Designing a nanobody against an opisthorchiid cystatin-domain protein

The site on this cystatin domain-containing protein from Opisthorchiidae posed a problem of mixed chemistry. Across a helix, strands and loops, charged side chains lay beside methionine, tyrosine and proline. A binder had to cover the greasy parts without stranding polar groups away from water.

Target sequence: MWVSLVVAFACLSVYETQAYRFGLLGGYSQPECPTDEQQKMFSSMIQQSGQENGLSELDGSSTVDVLQVEMQIVQGTNYRGLVRVNDNDCYTVVIHEDLPNQYGSDGPYSILGVNDAECSPEIDC

Starting nanobody: QVQLVETGGGLVQPGGSLRLSCTASGFFLILYRPTWYRQAPGKQRELVAVISGLEATTNYTDSVRGRFTISRDNTKNMVYLQMNSLKPEDTAVYYCNVNDRDSWGQGTQVTVSS

Predicted starting complex, target first:
Amino acid sequence: MWVSLVVAFACLSVYETQAYRFGLLGGYSQPECPTDEQQKMFSSMIQQSGQENGLSELDGSSTVDVLQVEMQIVQGTNYRGLVRVNDNDCYTVVIHEDLPNQYGSDGPYSILGVNDAECSPEIDC
Amino acid sequence: QVQLVETGGGLVQPGGSLRLSCTASGFFLILYRPTWYRQAPGKQRELVAVISGLEATTNYTDSVRGRFTISRDNTKNMVYLQMNSLKPEDTAVYYCNVNDRDSWGQGTQVTVSS
């Protein structure tokens, strides 16, 4: 007889993980306009780590404009953003947000990849 | 140069409230898991509250859950600790930090006394 919802925290984590896995078998969501927080997260990550992740031409005066965002639920969340840098070149940038943990650790975000892209968002923001 | 500055401490009666602030410079708080700690006289520093992620996911040590609320303002690069229903046991110096850094601020003293 399993009553091990003492493992309720573990069960909740498992339920969340299973839900994420099931949801992610279908890939990325439809593109949406970035929220203010998503725009800030993308611009901050690119300013902090973009140079070492394929945006070697960045400097402190570069501007980053997020044109659309897609989401993929994994162990955490992948945000795939179409970004325009310096009102000129566009890239697809994928940023991973780790699952929350109980206490503080290294920052929850990492850049998974940057690829050249057309500045042709699928939606008008 | 990364810096974190705590403010907002003070003397308050039991049952009272205080709001602490942590101002960050040299990095973007949204990219990390800002954490409030406290240290009472003669005790080890303990974790109080943490906030992270775009959804501002929060967690608390059991003794403050339901009374304290951590929040942040990404525009101002600040993190707050709203402390309600304060008890004498909450008396401590409060610190904020990120990612287990060795560099600690001066902290802000909270004293709960009748």

Every structure and binding outcome here was computed, and none was measured. Numbering runs sequentially along each chain, without an antibody scheme. All mutations were in the nanobody, and each round built on the running best, initially the starting design.

Round 1. The predicted affinity with L31P declined. In the binder's CDR1 loop, Leu31 had rested against the target's Ser44, Met45, Gln48 and Tyr109, whereas the proline variant had no reliable placement. Proline probably both shortened that greasy reach and constrained the loop.

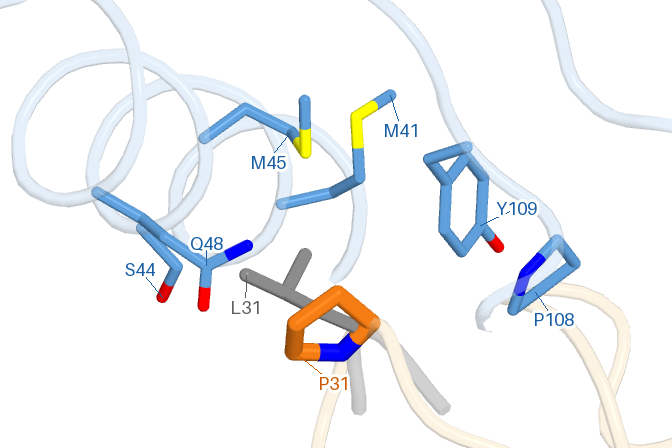
L31P laid onto the earlier pose near target Met45, Gln48 and Tyr109, with the old side chain gray, the new one orange and target residues blue. Each close-up shows one of several predicted models, with close polar atoms joined by dashes; the description keeps to bonds found in a majority of the models.

Round 2. My guess from the models was that Y32R with L54F weakened binding. The binder's Tyr32 had hydrogen-bonded to target Gln48, while Leu54 in CDR2 had nestled among Gln38, Met41, Tyr79 and Tyr109. No convincing complex emerged, and either the new charge or the larger ring could have been responsible.

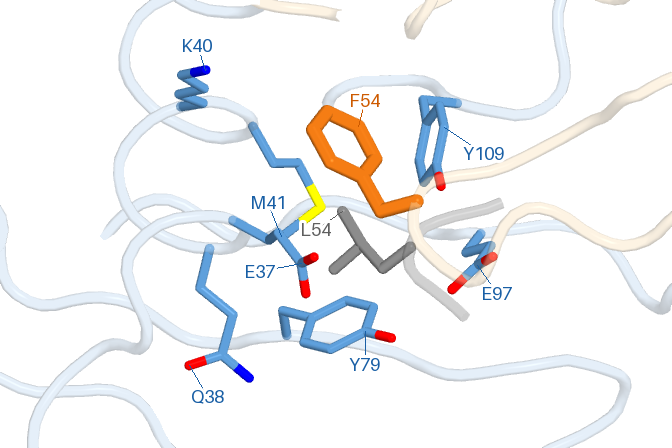
L54F beside target Gln38, Met41, Tyr79 and Tyr109.

Round 3. With S52V and T58V, both in CDR2, the modelled hold on the target tightened greatly. Ser52 had made no lasting contact, but Val52 leaned on target Pro100 and Tyr103, rings well suited to a nonpolar neighbor. Position 58 stayed out of contact. Elsewhere, the binder's Leu31 reached Met41, and its Arg33 met Tyr103 while losing a hydrogen bond to the Leu99 backbone. Val52 seemed the likelier contributor, though it was not tested alone. Both mutations were carried forward.

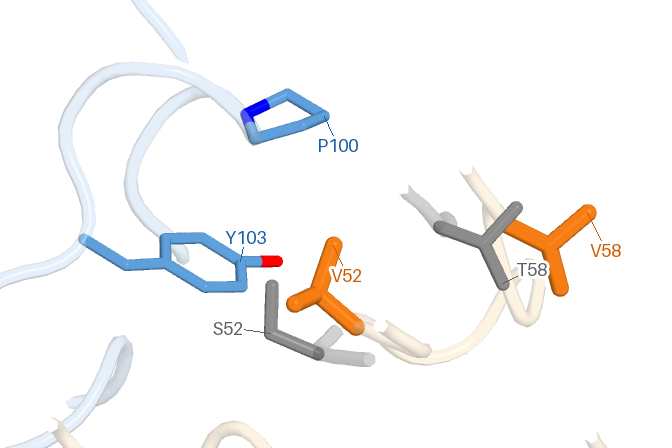
S52V and T58V, shown with target Pro100 and Tyr103.

Round 4. The computed outcome of P34N with T57S was improved engagement. Position 34 in CDR1 had no stable contact before or after, while Ser57 in CDR2 settled against target Pro100, which threonine had only grazed. The binder also shifted. Its Val52 gained Pro108, and its Glu55 met Thr77 and hydrogen-bonded to Tyr79. Meanwhile, its Phe28 left Ser44 and Gln47, and its Ile30 left Lys40. Removing a proline or a methyl group may have permitted this reseating. The pair joined the running best.

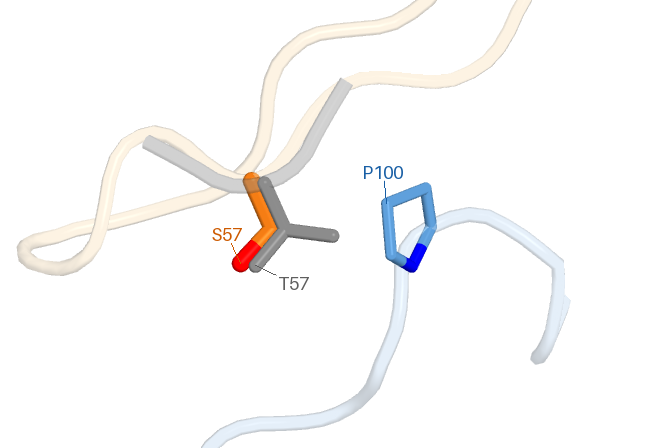
T57S at target Pro100, with the old binder laid onto the new pose.

Round 5. The L31F and L54I variant was expected to bind far more weakly than the running best. The binder's Leu31 now lay on target Met41, and Leu54 fitted among Glu37, Gln38, Met41 and Tyr79, its backbone hydrogen-bonded to Glu97 and Tyr109. The variant could not be placed with confidence. Both replacements were hydrophobic, suggesting that shape mattered at one or both positions.

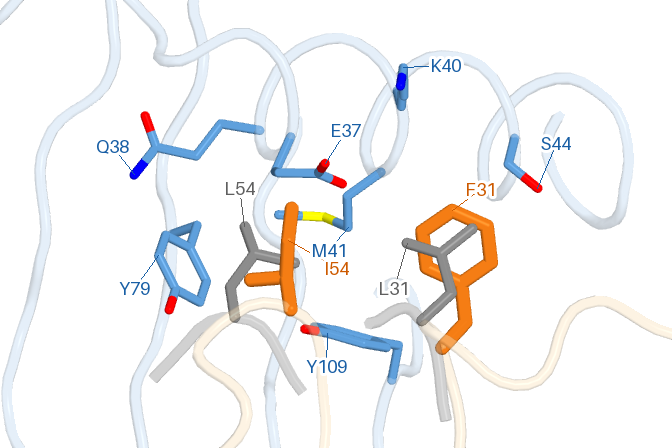
L54I and L31F near target Gln38, Met41 and Tyr79.

Round 6. For Y32L, predicted affinity fell steeply. The binder's Tyr32 had merely brushed target Pro108, yet leucine left no dependable pose. That faint contact did not explain the loss, though the ring may have supported the shape of CDR1.

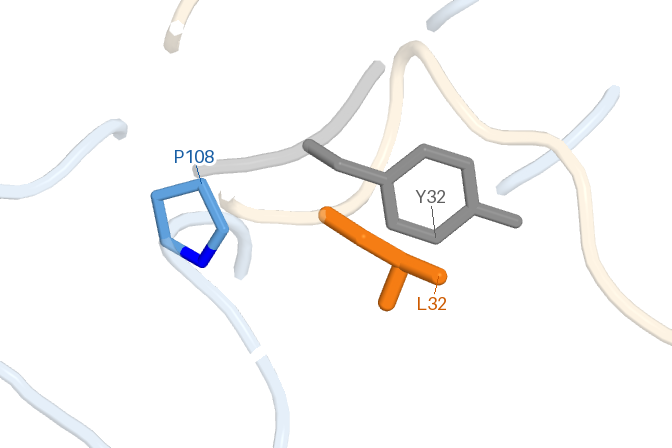
Y32L next to target Pro108.

Round 7. The affinity prediction for L31Y with L54Y was a large decline. The binder's two leucines had shared target Met41, and with tyrosines there the model found no trustworthy arrangement. Bulky rings with polar tips may have fitted poorly against the helix, although the two effects could not be separated.

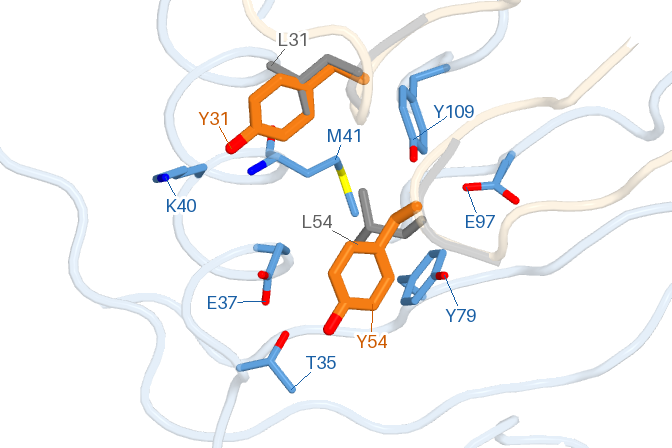
L54Y and L31Y laid onto the earlier pose around target Glu37, Met41 and Tyr79.

Round 8. The models suggested that L31F with N99T weakened binding severely. Besides altering the contact with target Met41, the pair replaced Asn99 in the binder's CDR3, which had hydrogen-bonded to the target's Gly107 backbone. No credible pose remained. Phe31 had now appeared in two poor variants, though never alone, and the shorter threonine may also have missed that hydrogen bond.

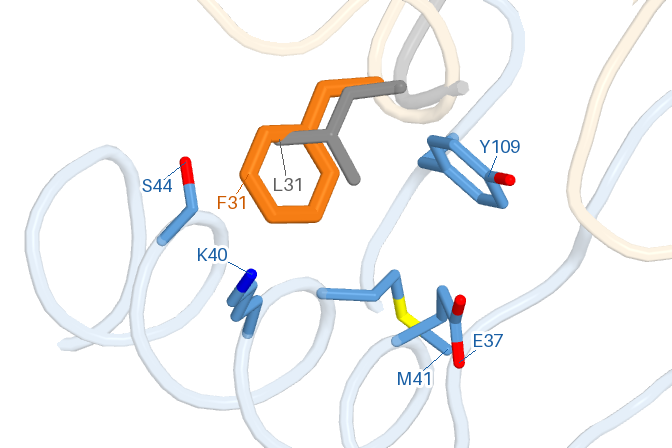
L31F near target Lys40, Met41 and Ser44.

Round 9. With Y32R and G53N, the computed grip loosened sharply. The binder's Tyr32 had only skimmed target Pro108, and Gly53 in CDR2 had just grazed Glu97 and Tyr109. The variant's placement was uncertain, and such light contacts said little about why. Loop shape may have suffered at either position.

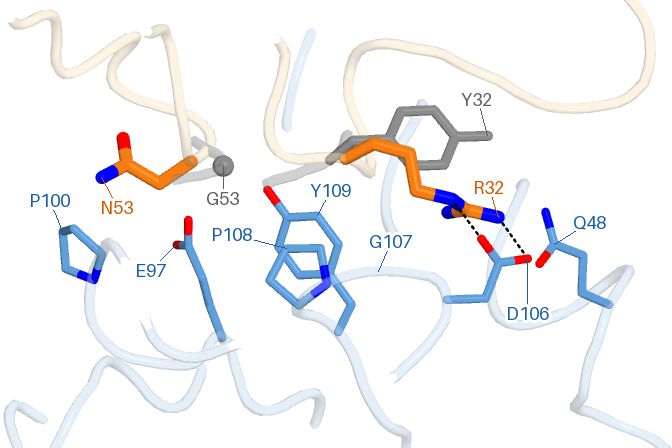
Y32R and G53N near target Glu97, Pro108 and Tyr109.

Round 10. The predicted result of V52S with S57T, which restored two starting residues, was a heavy loss of engagement. The binder's Val52 had spanned target Pro100 and Pro108, with Ser57 also on Pro100. Without them, no reliable complex formed in the model. This supported the value of covering the prolines, without showing which reversal cost more.

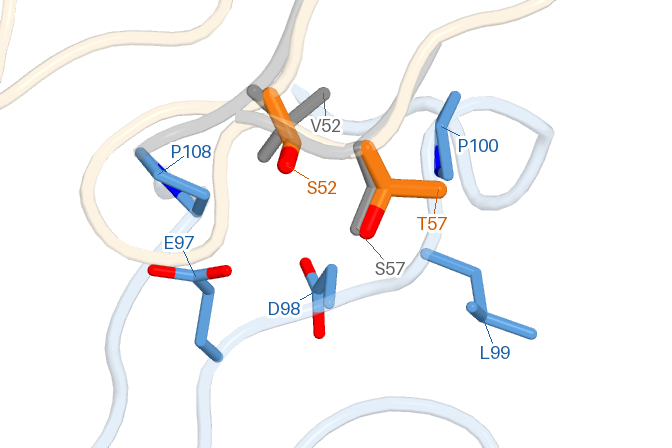
V52S and S57T laid onto the earlier pose near target Pro100 and Pro108.

Round 11. The G53R variant was expected to show much weaker binding. Arginine might in principle have paired with target Glu97, which the binder's Gly53 lightly touched, but the variant found no convincing pose. As with asparagine, a side chain may have lacked room here or disturbed a backbone turn that glycine adopts easily.

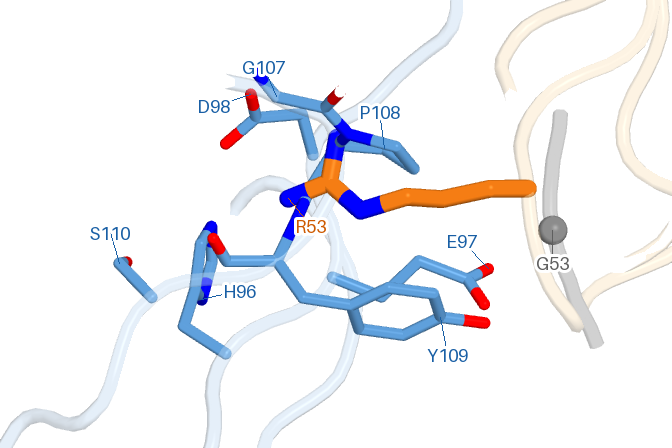
G53R laid onto the earlier pose beside target Glu97 and Tyr109.

Round 12. For I30F, modelled affinity improved. Ile30 in CDR1 had touched target Glu37, and Phe30 kept that contact while extending to Lys40. Both are charged residues, but their carbon stems offer nonpolar surface, which the broad ring probably covered better. The gain came even though the binder's Glu55 drew near the like-charged target Glu97. Phe30 was carried forward.

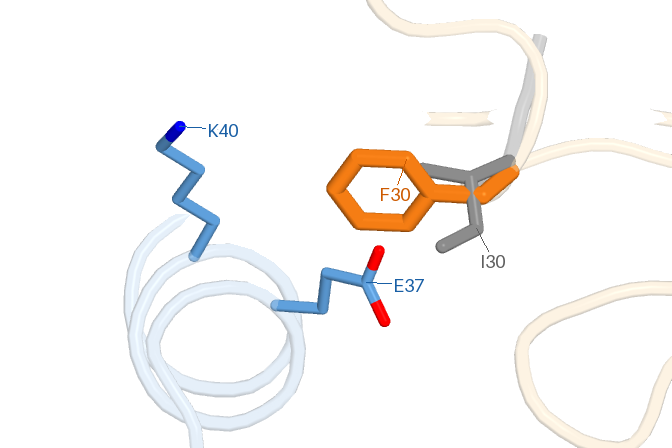
I30F against target Glu37 and Lys40.

Round 13. My reading of the predictions was that L31V with V50T weakened binding greatly. The binder's Leu31 had covered target Met41, and Val50 in CDR2 had lain against Pro100. The variant had no secure placement. Valine may have been too short for the methionine, or threonine's hydroxyl unwelcome beside the proline.

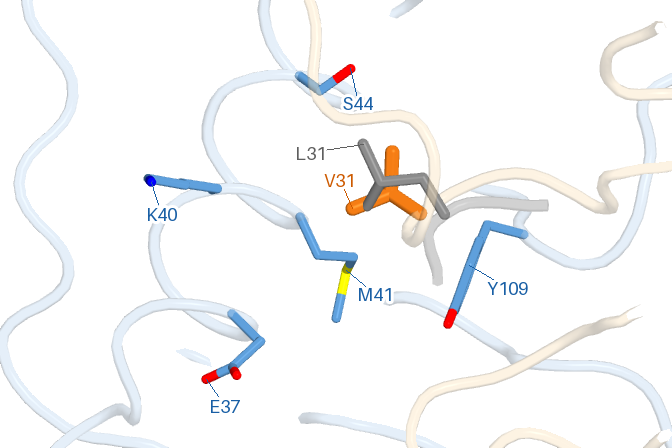
L31V near target Met41, Ser44 and Tyr109.

Round 14. With R33S and V52I, the predicted hold slackened considerably. Arg33 in CDR1 had brushed target Gln102 and Pro108, and Ser33 made similarly faint contact with Gly104, Ser105 and Pro108. The binder's Ile52 met the same prolines as valine had. The contacts did not account for so large a drop, though the lost positive charge near an acidic loop or the added bulk could have mattered.

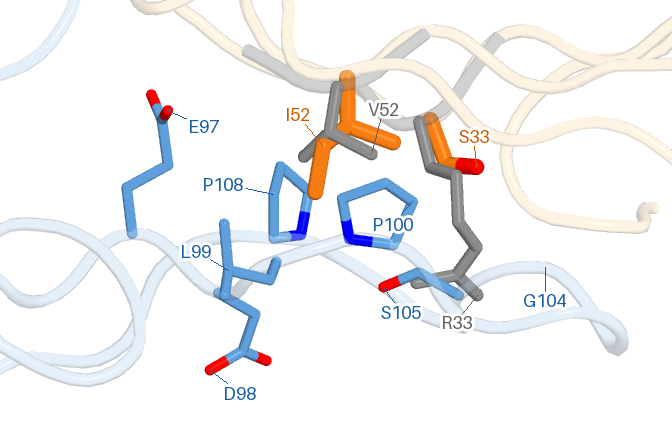
V52I and R33S near target Pro100, Ser105 and Pro108.

Round 15. The computed outcome of F28D was essentially no change in engagement. Phe28 in CDR1 had leaned on target Lys40, and Asp28 formed a salt bridge with it instead, while the binder's Val50 slipped off Pro100. Charge pairing must pay for displaced water, so it may only have offset the lost packing. The running best kept Phe28.

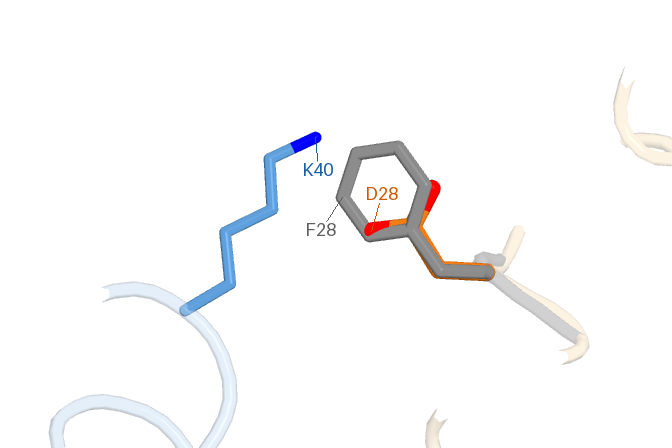
F28D beside target Lys40.

Round 16. The L54M and S57I variant was predicted to bind far more weakly. The binder's Met54 kept the backbone hydrogen bonds and gained packing on target Tyr109 but lost Met41, while Ile57 stayed on Pro100. The binder's Val50 left Pro100, and its Glu55 stopped packing against Thr77 and Glu97. New contacts from binder Leu31 to Tyr109 and Asn99 to the Gly107 backbone apparently did not compensate. Either mutation may have unsettled CDR2.

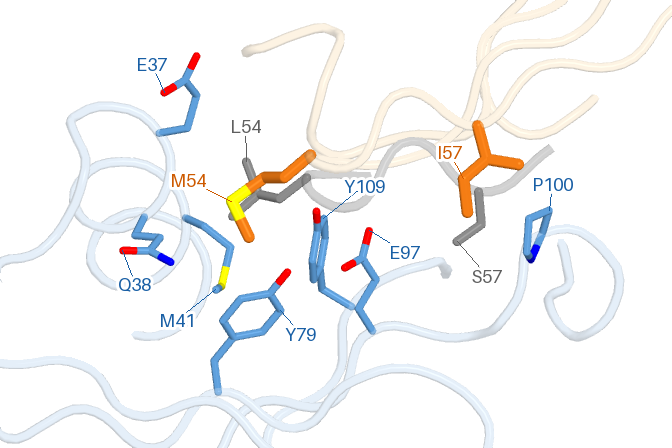
L54M and S57I near target Met41, Tyr79, Pro100 and Tyr109.

The best design overall came from round 12 and carried I30F, P34N, S52V, T57S and T58V. Its interface was modelled with confidence, and it was predicted to bind far better than the starting nanobody.

Final nanobody: QVQLVETGGGLVQPGGSLRLSCTASGFFLFLYRNTWYRQAPGKQRELVAVIVGLEASVNYTDSVRGRFTISRDNTKNMVYLQMNSLKPEDTAVYYCNVNDRDSWGQGTQVTVSS

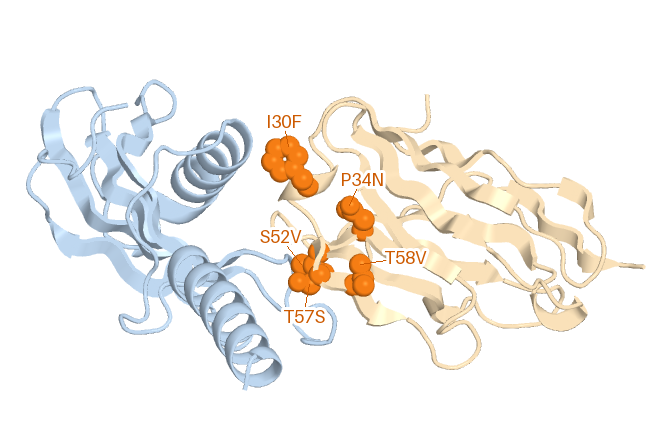
The final complex, with the target pale blue, the binder pale orange and side chains that differ from the start as orange spheres.

The predictions favored closely fitted nonpolar cover on two parts of this target. On the helix, Met41 was best served by leucines at binder positions 31 and 54, and the stems of Glu37 and Lys40 by an aromatic ring at 30. Position 28 accepted either a ring or an acid against Lys40. On the loop, Pro100 and Pro108 suited compact side chains, with valine at 52 spanning both, and Val50, Ser57 and Asn59 gathered around Pro100.

Hydrogen bonds completed the favored interface: from the binder's Leu54 backbone to target Glu97 and Tyr109, from Glu55 to Tyr79 and the Glu97 backbone, and from Asn99 to the Asp106 backbone.

The models argued against proline at binder position 31, leucine in place of Tyr32 and arginine in place of Gly53, even though those last two positions hardly touched the target. More tentatively, since the evidence came from paired mutations, they discouraged reshaping either leucine, making the valines at 50 and 52 polar, removing Arg33, or adding bulk at 52 and 57.